Target, a DUF721 domain-containing protein from Bacteroidota: MYKKKNPHPASIRKSEATPLGQVINEMFDAYHLNRKVDQTQVVNLWPKIMGKAIASRTKGVFMKDSKLFVTVESSALKQELHMSKERIIYLFREELGKEVVKEIVLL

Starting design, a 76-residue minibinder: SEHEKELLAAKLAIKTLYLKAMLEDGDVKDPELKRRLEELLEDVKHVPDDEEAIRKLKERARQLIKEVEEAMAAAQ

The site was largely helical, with a hydrophobic patch (target Met50, Ile54, Leu77 and Leu91) bordered by charges (target Arg57, Glu80, Arg87 and Glu94). The binder's first helix lay across it, with Ile14 against target Met50 and Leu91 and Glu24 near the like charge of target Glu80. All structures were modeled, and the effects on binding are estimates that have not been tested experimentally.

According to the prediction, the candidate with p.Ala10Asn, p.Glu24Arg and p.Leu37Ile bound far better than the starting design. Binder Asn10 kept alanine's packing against target Tyr90 and Leu91 and added a hydrogen bond to target Arg87. Arg24 replaced the repulsion from target Glu80 with a salt bridge, while position 37 made no steady contact before or after. Either polar change could have helped, but neither was isolated. All three mutations were carried forward.

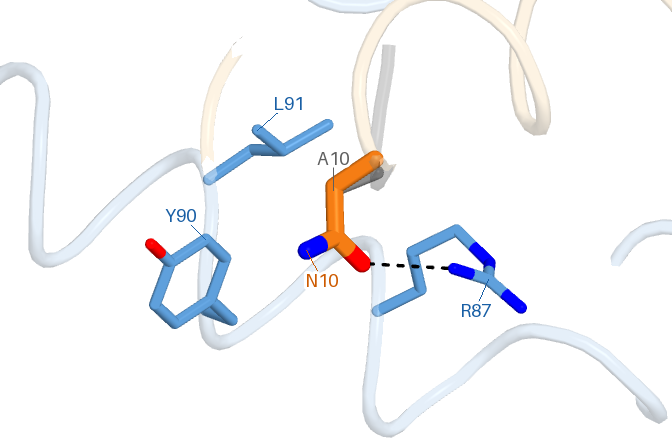
Binder p.Ala10Asn beside target Arg87, Tyr90 and Leu91, with the old side chain gray, the new one orange and target residues blue. Each close-up shows one of several predicted models, with close polar atoms joined by dashes; a bond that most other predictions lack is treated as absent in the text.

Once p.Asn10Gln, p.Ala13Asn and p.Ile14Val were introduced, the modeled interaction remained about as strong as in the best design so far. Binder Gln10 preserved the amide's hydrogen bond to target Arg87, and Asn13 rested against that arginine as alanine had. The shorter Val14 lost target Ile88 but still reached Met50 and Leu91. The mutations were not retained.

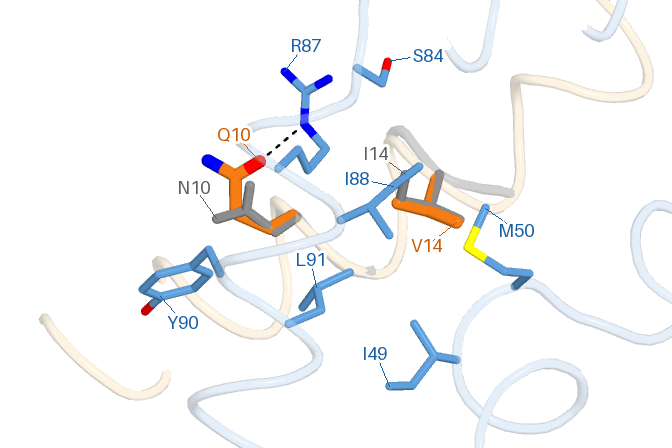
Binder p.Ile14Val and p.Asn10Gln near target Met50, Arg87, Ile88 and Leu91.

The combination of p.Glu6Ile, p.Asn10Thr and p.Lys20Arg was predicted to preserve affinity and was not adopted. Binder Ile6 only grazed target Tyr90, and Thr10 kept its packing without the hydrogen bond to target Arg87. Arg20 formed a salt bridge with target Glu80, so gains and losses may have canceled.

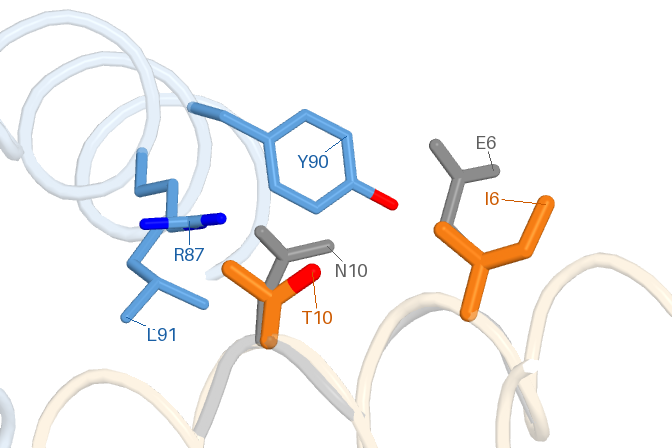
Binder p.Asn10Thr and p.Glu6Ile with target Arg87, Tyr90 and Leu91.

The p.Ala21Val candidate performed worse in the model than the best design so far and was set aside. Alanine had fitted against target Ala76 and Leu77, whereas valine kept only Leu77, and binder Ile14 lost target Ile88. The branched side chain may have been too bulky for this close approach.

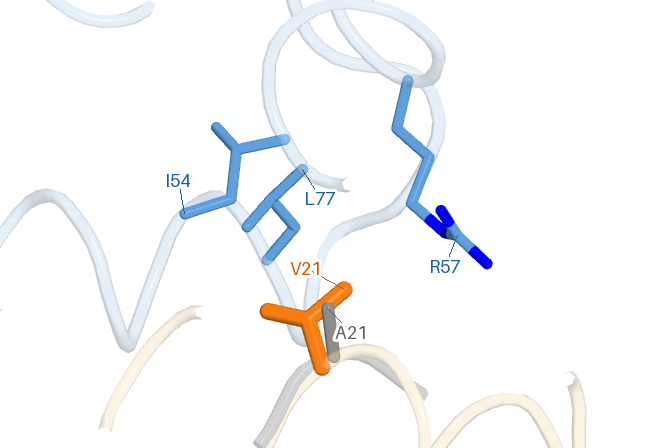
Binder p.Ala21Val near target Ile54, Arg57 and Leu77, with the old binder laid onto the new pose.

Computationally, the candidate carrying p.Asn10Ser bound less favorably and was dropped. Serine still touched target Arg87, Tyr90 and Leu91 but made no hydrogen bond to Arg87, and binder Ile14 lost target Ile88. Because the threonine candidate had lacked the same bond without a net penalty, its loss may be only part of the explanation.

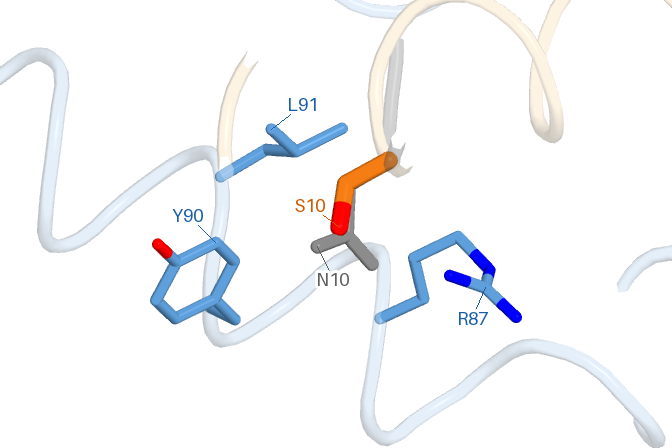
Binder p.Asn10Ser with target Arg87, Tyr90 and Leu91.

The binder bearing p.Ala21Val and p.Arg62Glu was predicted to engage the target less tightly than the best design so far. Valine again lost target Ala76, this time touching Leu77 and Glu80, while position 62 stayed out of steady contact. The result was consistent with valine fitting poorly, and neither mutation was kept.

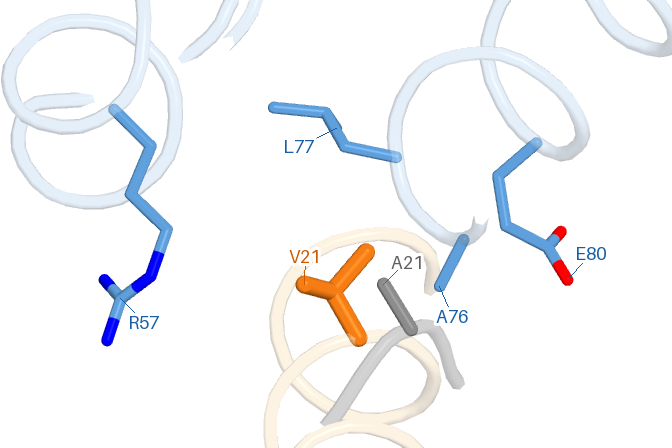
Binder p.Ala21Val among target Arg57, Ala76, Leu77 and Glu80.

According to the prediction, p.His3Asn made little difference to binding and was not retained. Binder Asn3 gave up histidine's hydrogen bond to target Glu94 and merely brushed Tyr90. That bond appeared dispensable, although a new one between binder Tyr18 and target Arg57 may have compensated.

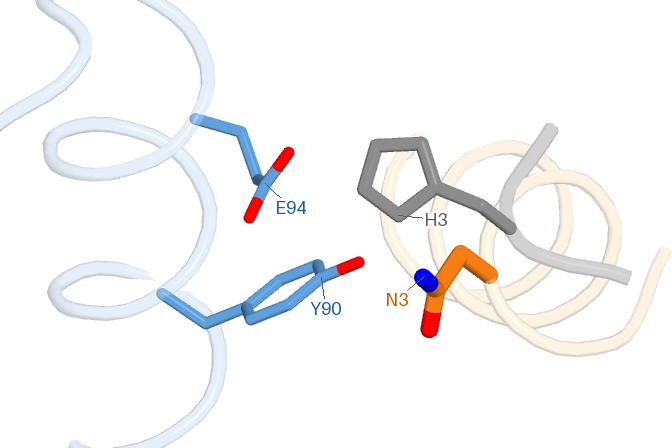
Binder p.His3Asn near target Tyr90 and Glu94.

With p.Arg24Lys, the computed interaction persisted essentially unaltered. Lysine, also positively charged, maintained the salt bridge to target Glu80 and lay against Ala76 instead of Gln79. Arginine stayed in the design.

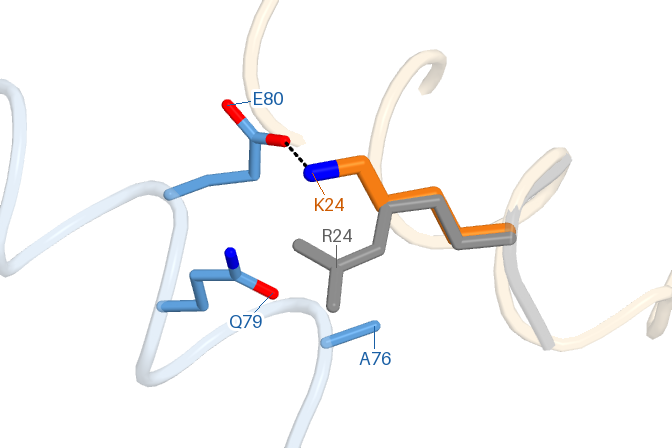
Binder p.Arg24Lys with target Ala76, Gln79 and Glu80.

The mutation p.Arg24Ser was predicted to preserve affinity and was not adopted. Serine lost the salt bridge to target Glu80 and made only glancing contact with Ala76. This suggested that any earlier benefit at binder position 24 came more from removing glutamate's repulsion than from adding a positive charge.

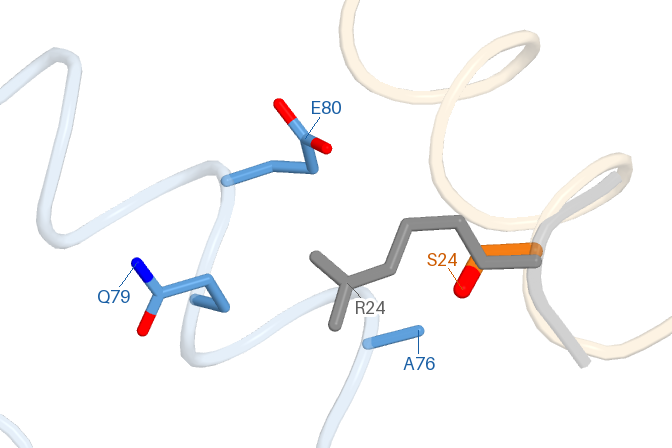
Binder p.Arg24Ser with target Ala76, Gln79 and Glu80.

The candidate with p.His3Glu, p.Asn10Ala and p.Lys20Tyr performed far worse in the model and was discarded. No reliable bound arrangement emerged, so its contacts could not be read. Binder Glu3 might have repelled target Glu94, Ala10 lacked the amide that bonded to target Arg87, and Tyr20 removed a positive charge beside target Glu80, but these effects were inseparable.

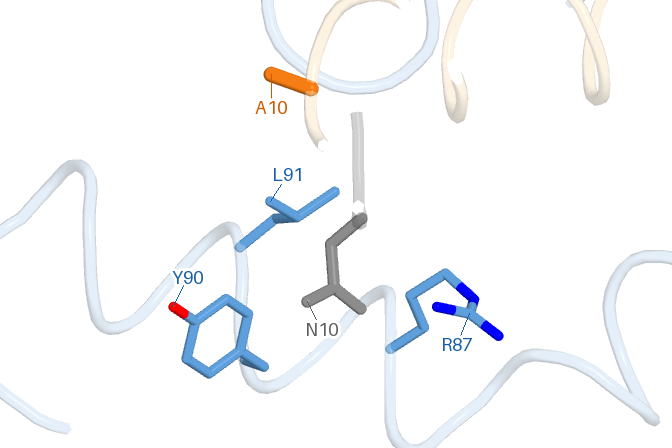
Binder p.Asn10Ala by target Arg87, Tyr90 and Leu91, with the variant laid onto the earlier design's pose.

Computationally, the candidate carrying p.Tyr18Gln and p.Glu39Asp bound more favorably than the best design so far. Binder Tyr18 had rested on target Ala53 and Arg57. The slimmer glutamine instead packed against target Met50 and Ile54 and hydrogen-bonded to the Met50 backbone, while binder Lys20 gained a salt bridge to target Glu80. Position 39 had no steady contact in either form, making Gln18 the likelier, though unproven, contributor. Both mutations were carried forward.

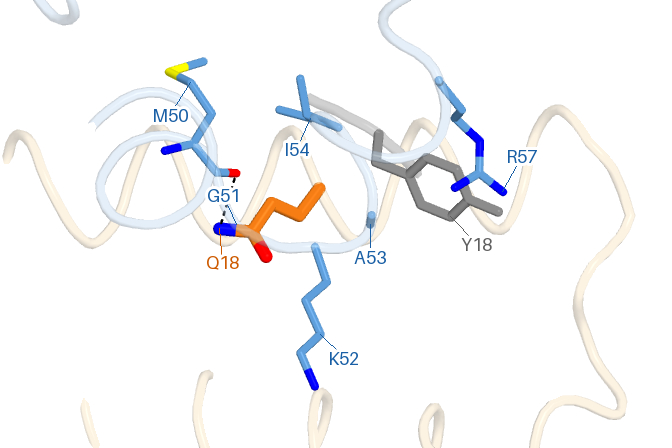
Binder p.Tyr18Gln beside target Met50 to Ile54 and Arg57.

The binder bearing p.Ile14Gln and p.Met22Gln was predicted to engage the target far less tightly and was dropped. The model could not place it with confidence. Binder Ile14 had covered target Met50 and Leu91, and Met22 had touched target Ala53, so polar amides plausibly suited these nonpolar surfaces poorly. Neither mutation was tested alone.

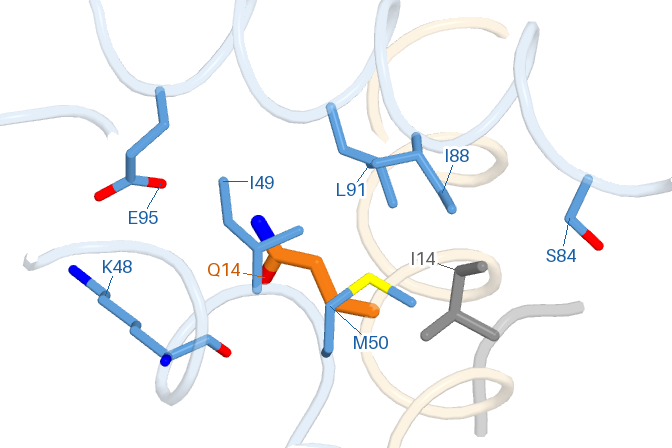
Binder p.Ile14Gln near target Met50, Ile88 and Leu91, with the variant laid onto the earlier design's pose.

According to the prediction, the candidate with p.Asn10Gly and p.Gln18Ala bound about as well as the best design so far, which it did not replace. Both side-chain hydrogen bonds disappeared: binder Gly10 only skimmed target Arg87 and Leu91, and Ala18 kept just target Ile54. A new bond from the backbone of binder Ala9 to target Arg87 may have offset this. Neither amide therefore appeared indispensable.

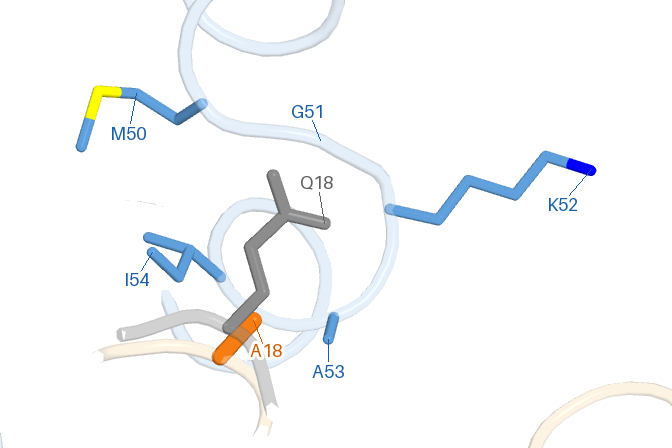
Binder p.Gln18Ala beside target Met50 to Ile54.

Once p.Lys20Arg was introduced alone, the modeled interaction was largely unchanged. Arginine kept the salt bridge to target Glu80, though not lysine's packing against it, suggesting that either cation served. Lysine was retained.

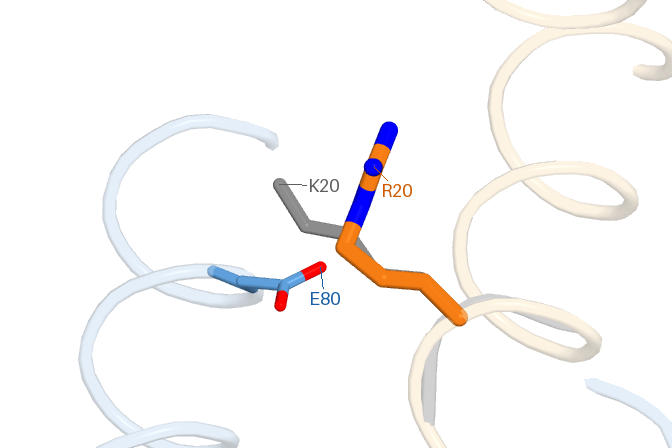
Binder p.Lys20Arg with target Glu80.

Together, p.Ala21Gly, p.Met22Gln and p.Arg24Leu were predicted to reduce affinity greatly and were discarded. No dependable pose was obtained. Glycine may have destabilized the binder's helix, Gln22 replaced a nonpolar contact with target Ala53, and Leu24 could not form a salt bridge with target Glu80. The recurrence of p.Met22Gln in a large loss cast suspicion on it without establishing a cause.

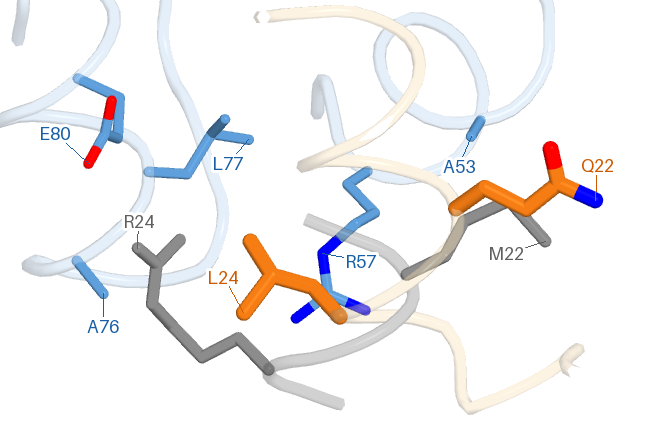
Binder p.Arg24Leu and p.Met22Gln near target Ala53, Arg57, Ala76 and Glu80.

The candidate with p.Ala13Phe and p.Leu57Glu performed far worse computationally and was set aside. Binder Phe13 added contact with target Ser84, and Glu57 exchanged leucine's packing on target Arg87 for a salt bridge. However, binder Asn10 lost its packing against target Arg87 and Tyr90, and Leu7 also left Tyr90. The bulky ring or the new charge may have displaced this end of the interface.

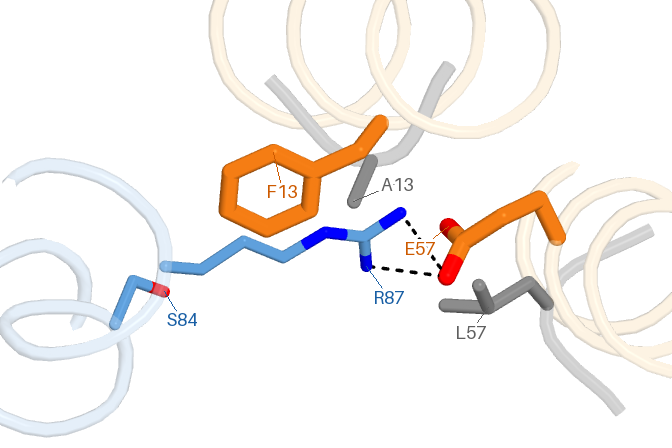
Binder p.Ala13Phe and p.Leu57Glu with target Ser84 and Arg87.

Computationally, the p.Glu4Met candidate bound more favorably than the best design so far, and the mutation was carried forward. Neither side chain touched the target steadily. Elsewhere, binder Gln18 gained target Gly51 and Ala53, while Ile14 lost target Leu91. The contacts did not clearly explain the improvement, which was presumably indirect.

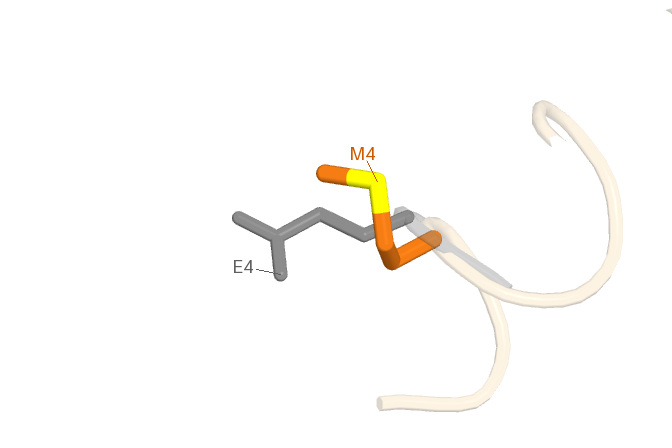
Binder p.Glu4Met, with no target residue close enough to be drawn.

The binder bearing p.Glu6Arg and p.Gln18Glu was predicted to engage the target about as tightly as the best design so far and was not adopted. Binder Arg6 still lay against target Tyr90 but approached the like charge of Arg93. Glu18 traded the hydrogen bond to target Met50 for bonds to the backbone of target Lys52 and Ala53, suggesting that this stretch accepted different polar partners.

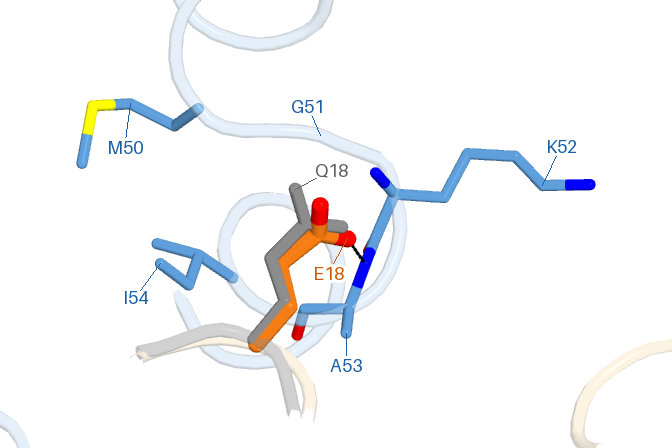
Binder p.Gln18Glu beside target Met50 to Ile54.

The best design overall carried p.Glu4Met, p.Ala10Asn, p.Tyr18Gln, p.Glu24Arg, p.Leu37Ile and p.Glu39Asp. It was predicted to bind far better than the starting design, with a confidently modeled interface.

Final design: SEHMKELLANKLAIKTLQLKAMLRDGDVKDPELKRRIEDLLEDVKHVPDDEEAIRKLKERARQLIKEVEEAMAAAQ

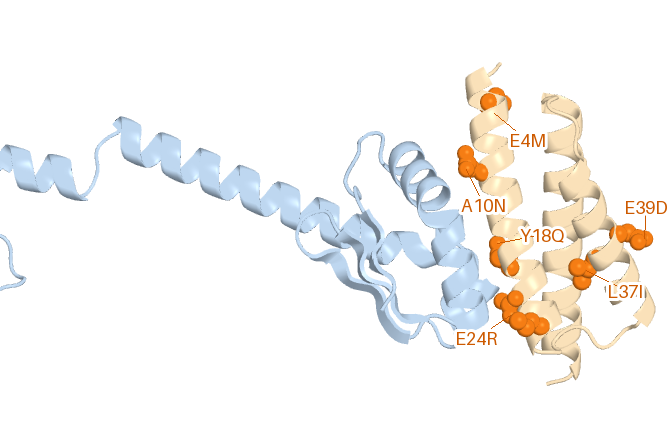
The final complex, with the target pale blue, the binder pale orange and side chains differing from the start as orange spheres.

Overall, the predictions favored an interface carried by the binder's first helix, with a nonpolar center and polar flanks. At binder position 14, isoleucine or valine suited target Met50, and Met22 covered target Ala53. Position 10 favored an amide toward target Arg87, although some combinations managed without one. Position 18 accommodated glutamine or glutamate against the backbone from target Met50 to Ala53, and also tolerated alanine. Alanine was preferred at position 21, and alanine or asparagine served at 13. Near target Glu80, lysine or arginine suited position 20, while 24 accepted either cation or serine. Binder Asp25 and Asp27 paired with target Arg57 in the final model but were never varied, and Met4 helped without direct contact.

The predictions argued against valine at binder position 21 and serine at 10. On the weaker evidence of combined mutations, they also disfavored glutamate at 24, glutamine at 14 or 22, phenylalanine at 13 with glutamate at 57, and the other combinations that left the binder without a reliable pose.